# A nanobody against a bacterial acyl-CoA thioesterase

Our target was an acyl-CoA thioesterase from Actinomycetota, and the sequence may cover just one domain of it. Enzymes of this family cleave fatty acyl groups from coenzyme A.

Here is the target: MVAPRDDGNTGGGGSPASIVVQRRIEWPDTDASGMYHNTAAFRFIEVAETALLDRLGFVHAIYGRHPRVHLEADFLRPLRFRDMVDIHLTVENVGRTSVTYAFEMRSENEVAVRGRAVAVLLSEAGGKPVPWPEEHRRRLLTAGPQRGERLAEA

And here is the starting nanobody: QVQLVESGGGLVQAGDSLRLACAASGITLSDYYIGWFRQAPGKEREYIARITRKGGNTYYADSVKGRYTISRDNAKNTAYLQMNSLKPEDTANYYCAAEDWPVTLTRPSDYKYWGQGTQVTVSS

The two are predicted to dock like this:
Amino acid sequence: MVAPRDDGNTGGGGSPASIVVQRRIEWPDTDASGMYHNTAAFRFIEVAETALLDRLGFVHAIYGRHPRVHLEADFLRPLRFRDMVDIHLTVENVGRTSVTYAFEMRSENEVAVRGRAVAVLLSEAGGKPVPWPEEHRRRLLTAGPQRGERLAEA
Amino acid sequence: QVQLVESGGGLVQAGDSLRLACAASGITLSDYYIGWFRQAPGKEREYIARITRKGGNTYYADSVKGRYTISRDNAKNTAYLQMNSLKPEDTANYYCAAEDWPVTLTRPSDYKYWGQGTQVTVSS
């Protein structure tokens, strides 16, 4: 499944939707050496995506219908047990049936992981790709930075 | 309740050194960025320095770069500002501040928690 490409920008007001969420590297997130396991990044990206869609007000409307179809990451710096990580997620592009997120995981103001994720909107769980509703598309493209998720608040 | 308490201020001569401390209670300081600001009479609060949660990076305003060093001892829940080669224009009330959110952190409005301040007076 490959999302169609378009620029996604309708011109005018706001900036693309974005969010920052905080997580701490915990025991299940590490490999046997105590270093961050690369696959844990995928869970953290999902956390940030869910938080963003919740802030935009439509996470429940698309739950079960929004599979991730592409995920890529560069691992630039090590992360260690108990490191605090800031996960930055930004809408990069919205296609007809897809959304592309850019993300960075940062620690000590340095980028430790950088990548992209693509999700597709389906008509139902296991269904066909469908266009984004106009209101959802507008929110993804223009809602700007959303209230983040602080670890102390969790 | 969260408290930041500055100490170590006082009256010194130009050219002297002074070390300020910022002791925290009610928070685990290692989860927070720490900044130092100062306010001279009749002036707005001026950004001086900031340090990341574990001390991996430090940043300084141009006015103090090379003379001041920010540090932290997370085991003691305390941050420090070492001030060397003090000048009369460094005279101000010095504040520490803490924030757990990753913004630019160079403005007073970026910080959630503040100390009451400690006065540093540098005579010529």
């Amino acid at each position: 499944m490959v999302a169609p490409r378009d620029d996604g920008n309708t011109g005018g007001g706001g900036s693309p939707a974005s969010i920052v969420v905080q997580r701490r590297i915990e025991w299940p997130d590490t490999d046997a050496s105590g270093m961050y396991h690369n696959t844990a990044a995928f869970r953290f990206i999902e956390v940030a995506e869910t938080a963003l869609l919740d802030r935009l007000g439509f996470v429940h409307a698309i739950y079960g219908r929004h599979p991730r179809v592409h995920l890529e990451a560069d691992f630039l710096r090590p992360l260690r047990f108990r490191d605090m990580v800031d996960i930055h997620l930004t809408v990069e592009n919205v296609g007809r049936t897809s959304v592309t997120y850019a993300f960075e995981m940062r620690s000590e103001n340095e980028v430790a992981v950088r990548g992209r994720a693509v999700a597709v909107l389906l008509s139902e769980a296991g269904g066909k790709p469908v266009p984004w509703p106009e209101e959802h598309r507008r929110r993804l493209l223009t809602a700007g930075p959303q209230r983040g998720e602080r670890l102390a608040e969790a | 309740q969260v408290q930041l308490v500055e100490s170590g201020g006082g009256l010194v001569q130009a050219g002297d050194s002074l070390r300020l401390a910022c002791a925290a209670s009610g928070i685990t300081l290692s989860d927070y960025y720490i900044g130092w600001f100062r306010q001279a009479p009749g002036k707005e609060r001026e950004y001086i320095a900031r340090i990341t949660r574990k001390g991996g990076n430090t940043y300084y305003a141009d006015s103090v770069k090379g003379r001041y060093t920010i540090s932290r001892d997370n085991a003691k829940n305390t941050a420090y500002l070492q001030m060397n080669s003090l000048k009369p224009e460094d005279t101000a009330n010095y504040y520490c501040a803490a924030e757990d959110w990753p913004v630019t952190l160079t403005r007073p409005s970026d910080y959630k928690y503040w100390g009451q301040g400690t006065q540093v007076t540098v005579s010529s």

Residues are numbered sequentially along each chain, rather than by an antibody scheme. Every structure and binding effect you will meet was computed, not measured.

The site lay across the target's strands and neighboring loops. The strands offered hydrophobic Val20 and Met84 among polar and charged residues, including Gln22, Arg24, Asp83, Asp86 and Glu110. One loop supplied Glu108 and Asn109, while the tail, from Gly148 to Ala154, supplied Arg150. Each trial was compared with the best design so far, which we will call the reference.

## 1. Gly56→Lys

When the binder carried Gly56→Lys in CDR2, its predicted affinity rose. Glycine had offered only a backbone hydrogen bond to the target's Glu108. Lysine kept that bond, lay against Glu108 and Glu110, and formed a salt bridge with Glu110. A long, positive side chain probably suited this acidic patch, and the variant became the reference.

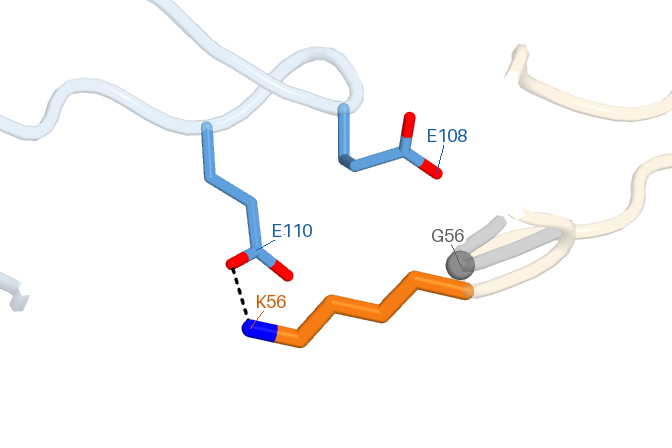
Gly56→Lys beside Glu108 and Glu110, with the old side chain gray, the new one orange and the target's residues blue. These views use one predicted model apiece and draw its polar contacts as dashes; a bond that most other predictions lack is treated as absent in the text.

## 2. Lys54→Met and Lys56→Ile

The CDR2 substitutions Lys54→Met and Lys56→Ile greatly weakened predicted binding. The lysines had formed salt bridges with the target's Asp83 and Glu110, respectively, and without them the binder could not be placed reliably. Hydrophobic side chains plausibly left those acids without partners, though we cannot divide the blame.

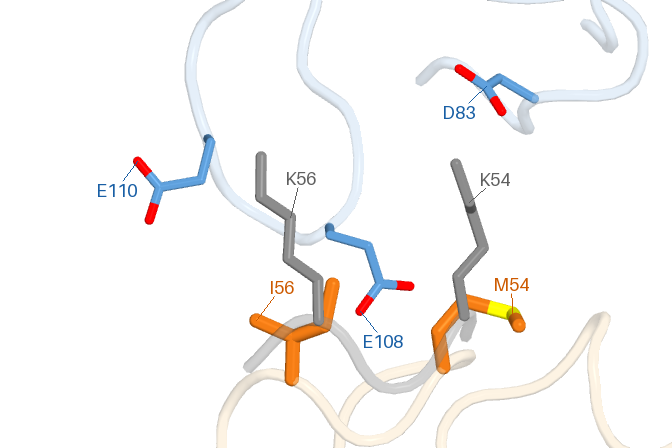
Lys54→Met and Lys56→Ile with the target's Asp83, Glu108 and Glu110.

## 3. Tyr33→Trp

Once Tyr33→Trp was introduced in CDR1, the modelled interaction stayed about the same. Tyrosine's hydrogen bond to the target's Asp86 disappeared, and the larger ring rested on Asn109, which lost contact with the binder's Thr52. Gains and losses may have cancelled, and the reference kept its tyrosine.

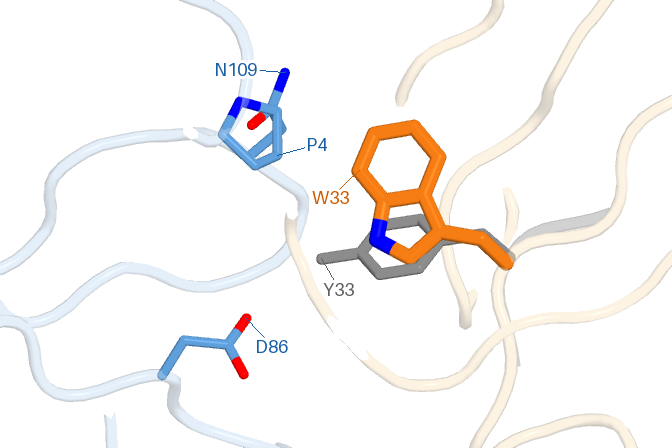
Tyr33→Trp with the target's Pro4, Asp86 and Asn109.

## 4. Tyr33→Arg

It seemed that Tyr33→Arg, placed in the reference, was highly unfavorable to predicted binding. You might expect arginine to pair with the target's Asp86, tyrosine's partner, but no dependable complex emerged. Since tryptophan had been tolerated, perhaps an aromatic ring mattered more here than the hydrogen bond.

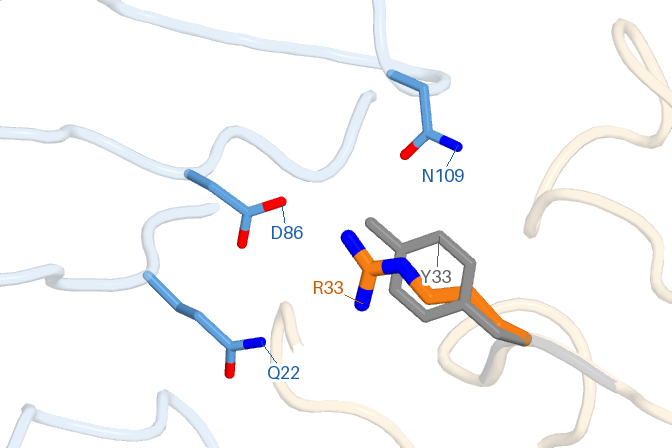
Tyr33→Arg, laid onto the earlier design's pose, with the target's Gln22, Asp86 and Asn109.

## 5. Lys54→Asn and Lys56→Tyr

With Lys54→Asn and Lys56→Tyr, the binder's expected affinity fell steeply. Both new side chains can form hydrogen bonds, but neither replaces the charge that had paired with the target's Asp83 and Glu110. The binding geometry became uncertain, suggesting that polarity alone was not enough at one or both positions.

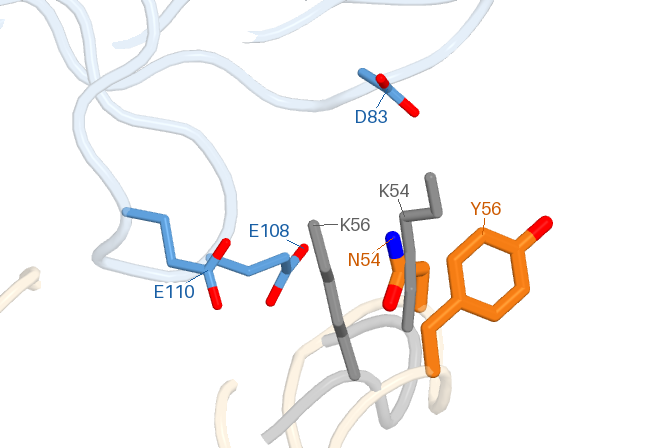
Lys54→Asn and Lys56→Tyr with the target's Asp83, Glu108 and Glu110.

## 6. Asn57→Ser

The CDR2 substitution Asn57→Ser weakened predicted binding. Asparagine had hydrogen-bonded to the backbone of the target's Glu108 and to Glu110. Serine may have been too short to reach both, although the variant's placement was too doubtful to show this.

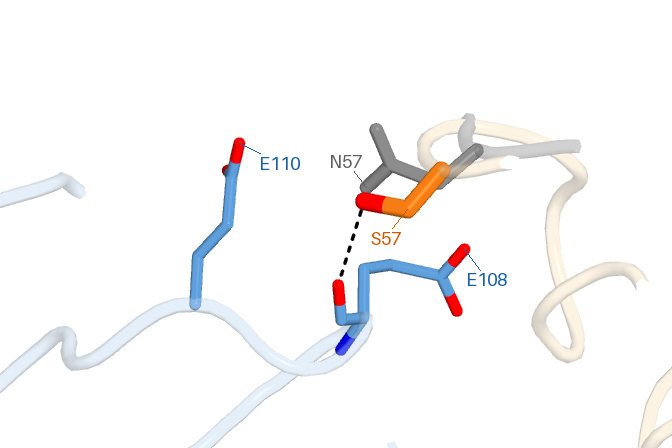
Asn57→Ser with the target's Glu108 and Glu110.

## 7. Trp101→Gln

Once Trp101→Gln was introduced in CDR3, the computed interaction weakened drastically. Tryptophan had nestled between the target's Val20 and Gln22 on one hand and Gly148, Glu149 and Arg150 on the other. Glutamine yielded no trustworthy arrangement, presumably because a slim polar chain could not span strand and tail as the broad ring had.

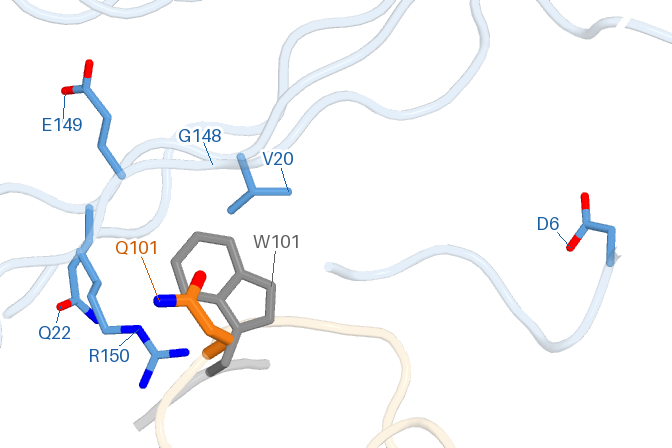
Trp101→Gln with the target's Asp6, Val20, Gln22, Gly148, Glu149 and Arg150.

## 8. Tyr59→Leu and Asp100→Glu

Together, Tyr59→Leu in CDR2 and Asp100→Glu in CDR3 appeared very unfavorable to modelled binding. Tyrosine had hydrogen-bonded to the target's Asn109, which leucine's side chain cannot do. Aspartate had formed a salt bridge with Arg150 and a backbone hydrogen bond to Gln22, and glutamate kept the charge but added length. Either change could have caused the unsettled docking that followed.

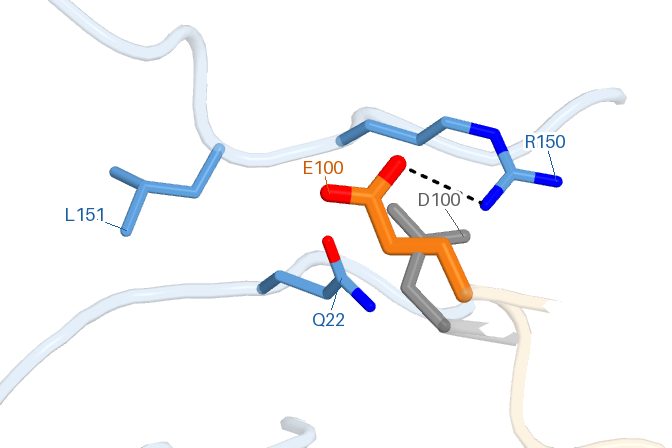
Asp100→Glu with the target's Gln22, Arg150 and Leu151.

## 9. Asp100→Tyr

When the binder carried Asp100→Tyr alone, its predicted affinity dropped sharply. A bulky neutral ring replaced the small acid that had engaged the target's Gln22 and Arg150. Crowding was a plausible cause, but there was no credible complex in which to check it.

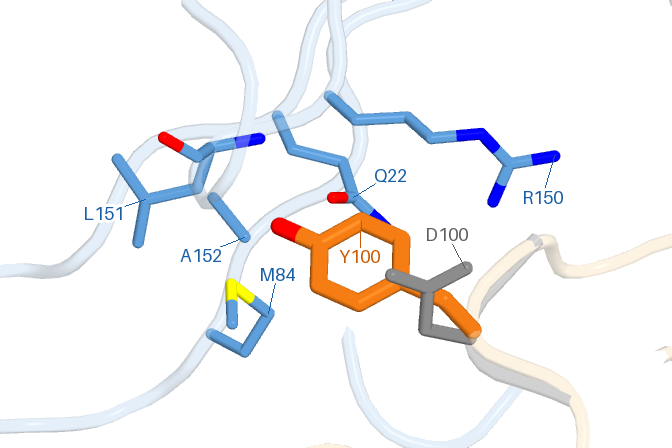
Asp100→Tyr, laid onto the earlier design's pose, with the target's Gln22, Met84, Arg150, Leu151 and Ala152.

## 10. Arg53→Val

The CDR2 substitution Arg53→Val severely weakened computed binding. Arginine had lain along the target's Met84 and formed a salt bridge with Asp86, while its backbone bonded to Glu108. Valine has neither that reach nor that charge, which may be why the binder found no convincing position.

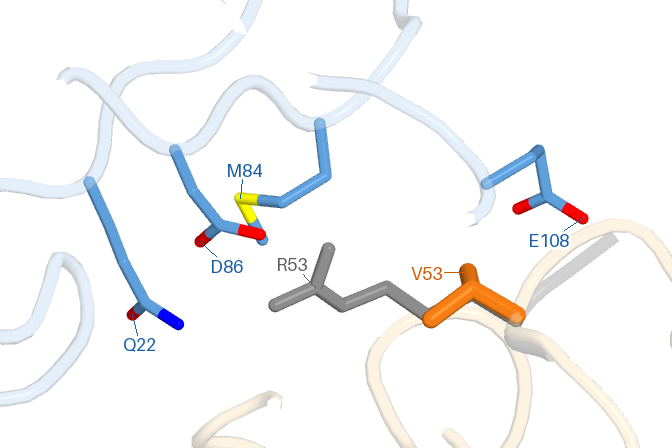
Arg53→Val, laid onto the earlier design's pose, with the target's Gln22, Met84, Asp86 and Glu108.

## 11. Lys54→His and Tyr59→Ser

Once Lys54→His and Tyr59→Ser were introduced, the predicted interaction became much weaker. Histidine, mostly neutral, was probably a poor partner for the target's Asp83, and serine was probably too short for Asn109. The resulting structure was unreliable, and again we cannot separate the substitutions.

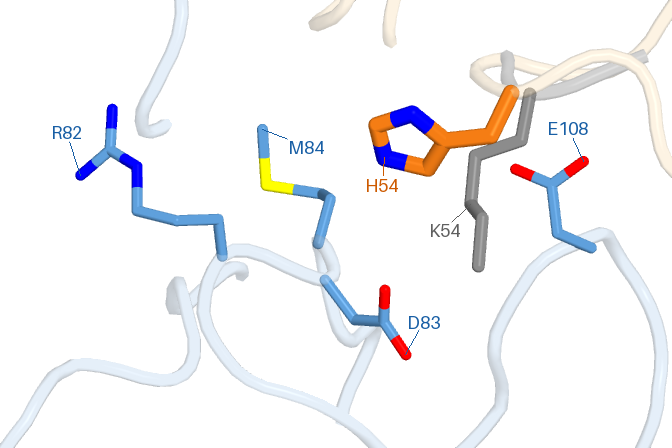
Lys54→His with the target's Arg82, Asp83, Met84 and Glu108.

## 12. Pro102→Leu

It seemed that Pro102→Leu in CDR3 was strongly unfavorable to predicted binding. Proline had sat against the target's Val20 and Asp86, whereas the leucine variant could not be positioned with any certainty. Proline's compact ring may have both fitted the space and stiffened the loop beside the binder's Trp101.

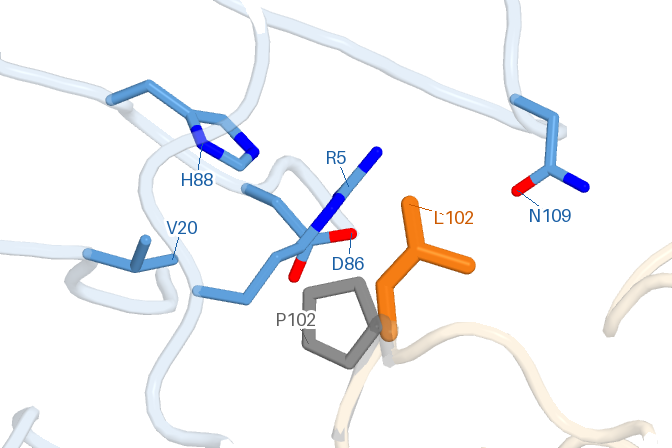
Pro102→Leu, laid onto the earlier design's pose, with the target's Arg5, Val20, Asp86, His88 and Asn109.

## 13. Lys56→Arg

With Lys56→Arg, the binder's expected affinity held roughly steady. Arginine still lay against the target's Glu108 and kept the backbone bond, but it lost Glu110 and approached the like-charged Arg80. The binder's Asp31 also came near the target's Glu153, another like charge. These contacts do not explain the tie, which suggests the Glu110 salt bridge was dispensable. Lysine stayed in the reference.

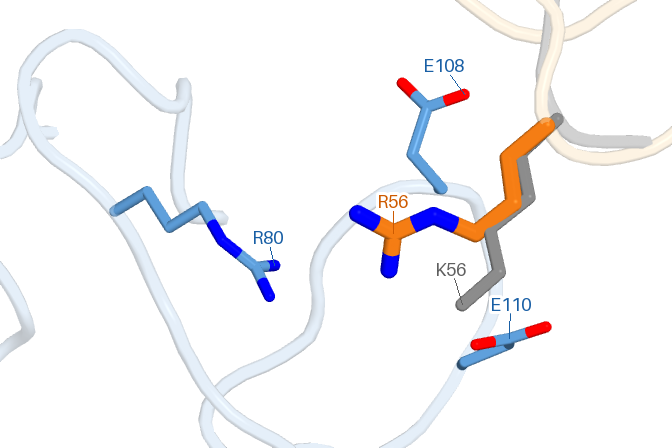
Lys56→Arg with the target's Arg80, Glu108 and Glu110.

## 14. Asn57→Asp

The CDR2 substitution Asn57→Asp greatly weakened modelled binding and left the binder's orientation in doubt. Aspartate matches asparagine's size, but it swaps a hydrogen-bond donor for a negative charge beside the target's Glu108 and Glu110. Taken with serine, this suggested that the position needed both reach and a donor.

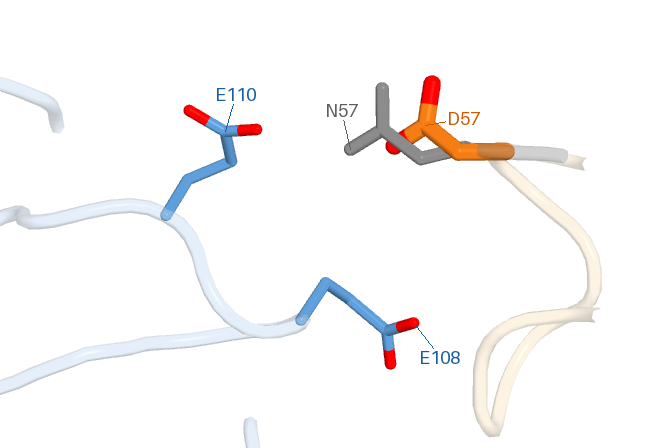
Asn57→Asp with the target's Glu108 and Glu110.

## 15. Asp100→Ser

Once Asp100→Ser was introduced, the predicted interaction strengthened. Serine kept the backbone bond to the target's Gln22 and replaced the Arg150 salt bridge with a hydrogen bond. Elsewhere, the binder's Lys112 no longer sat near the like-charged Arg150, and its Tyr33 switched hydrogen-bond partners from Asp86 to Asn109.

Recall that the binder's Glu99 already paired with Arg150. Small size and polarity may therefore have counted for more than another charge, which also fits the glutamate and tyrosine trials. This variant became the reference.

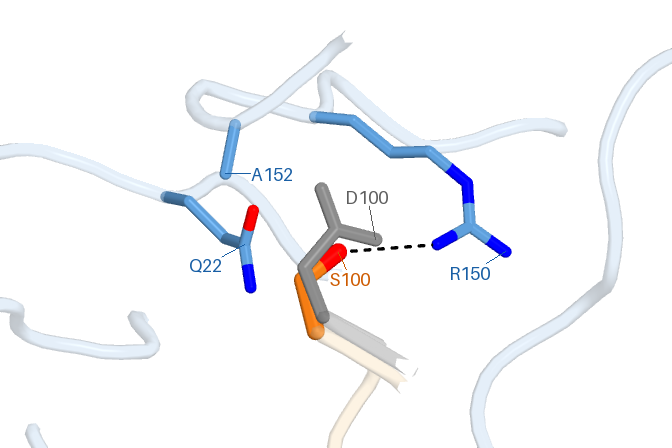
Asp100→Ser with the target's Gln22, Arg150 and Ala152.

## 16. Tyr113→Trp

It seemed that Tyr113→Trp, at the end of CDR3, was largely inconsequential for predicted binding. Either ring only grazed the target's Ala154, so the extra bulk apparently found little to do. The reference was unchanged.

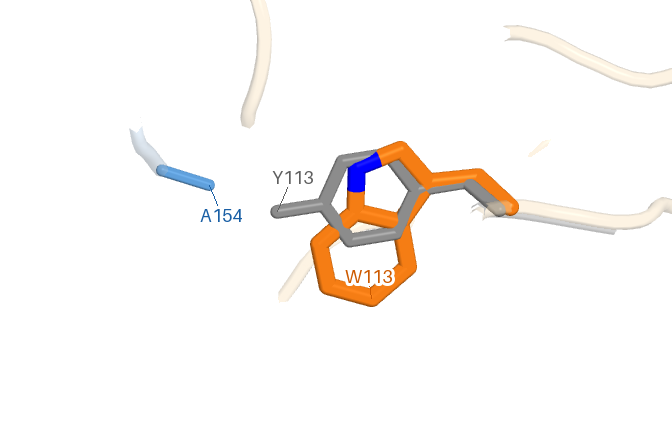
Tyr113→Trp with the target's Ala154.

## 17. Tyr33→Trp and Tyr113→Trp

When the binder carried both Tyr33→Trp and Tyr113→Trp, its predicted affinity rose, and the pair was kept. Trp33 traded tyrosine's hydrogen bond to the target's Asn109 for close contact with that residue, while the binder's Thr52 lost touch with it. Trp113 now settled against Ala154.

Each substitution had been about neutral alone, but Trp33 had been tested before Ser100 arrived. The rings may have cooperated, or Trp33 may have suited the newer reference, so neither gets sole credit.

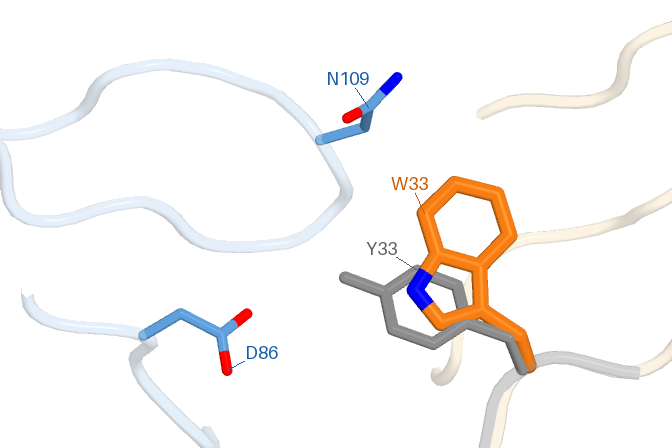
Tyr33→Trp with the target's Asp86 and Asn109.

## What the target wants from a binder

That brought us to the best design, carrying Tyr33→Trp, Gly56→Lys, Asp100→Ser and Tyr113→Trp. It was predicted to bind far better than the start, with a confidently modelled interface.

Here is its sequence: QVQLVESGGGLVQAGDSLRLACAASGITLSDYWIGWFRQAPGKEREYIARITRKGKNTYYADSVKGRYTISRDNAKNTAYLQMNSLKPEDTANYYCAAESWPVTLTRPSDYKWWGQGTQVTVSS

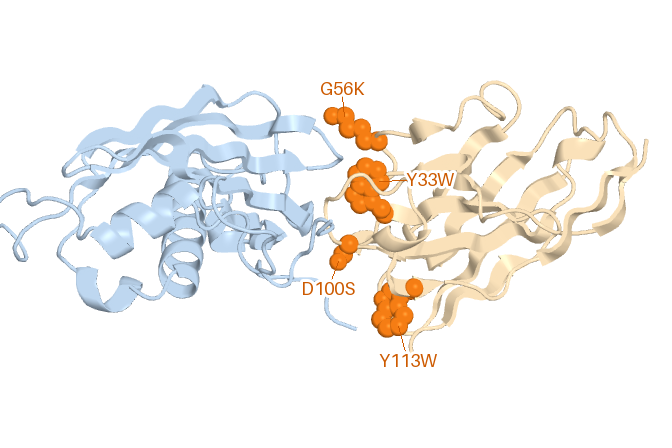
The whole final complex, with the target pale blue, the binder pale orange and side chains that differ from the start as orange spheres.

So what did the predictions favor? In CDR2, they favored positive charges and hydrogen-bond donors facing the target's acids: Arg53 for Asp86, lysine or arginine at 56 beside Glu108, and Asn57 for Glu108 and Glu110. Keeping Lys54 for Asp83 and Tyr59 for Asn109 also looked prudent, though neither was changed alone.

In CDR3, they favored a small polar residue at 100 facing the target's Arg150, the broad Trp101 between strand and tail, and the compact Pro102 against Val20. Position 33 suited an aromatic ring, with tryptophans at 33 and 113 favored as a pair. The salt bridges from the binder's Asp31 to Arg24 and Glu99 to Arg150 were present in the final design but were never tested.

Finally, the predictions argued against stripping CDR2 of positive charge, shortening or acidifying position 57, putting arginine at 33 or bulk at 100, and giving up the rings at 101 and 102.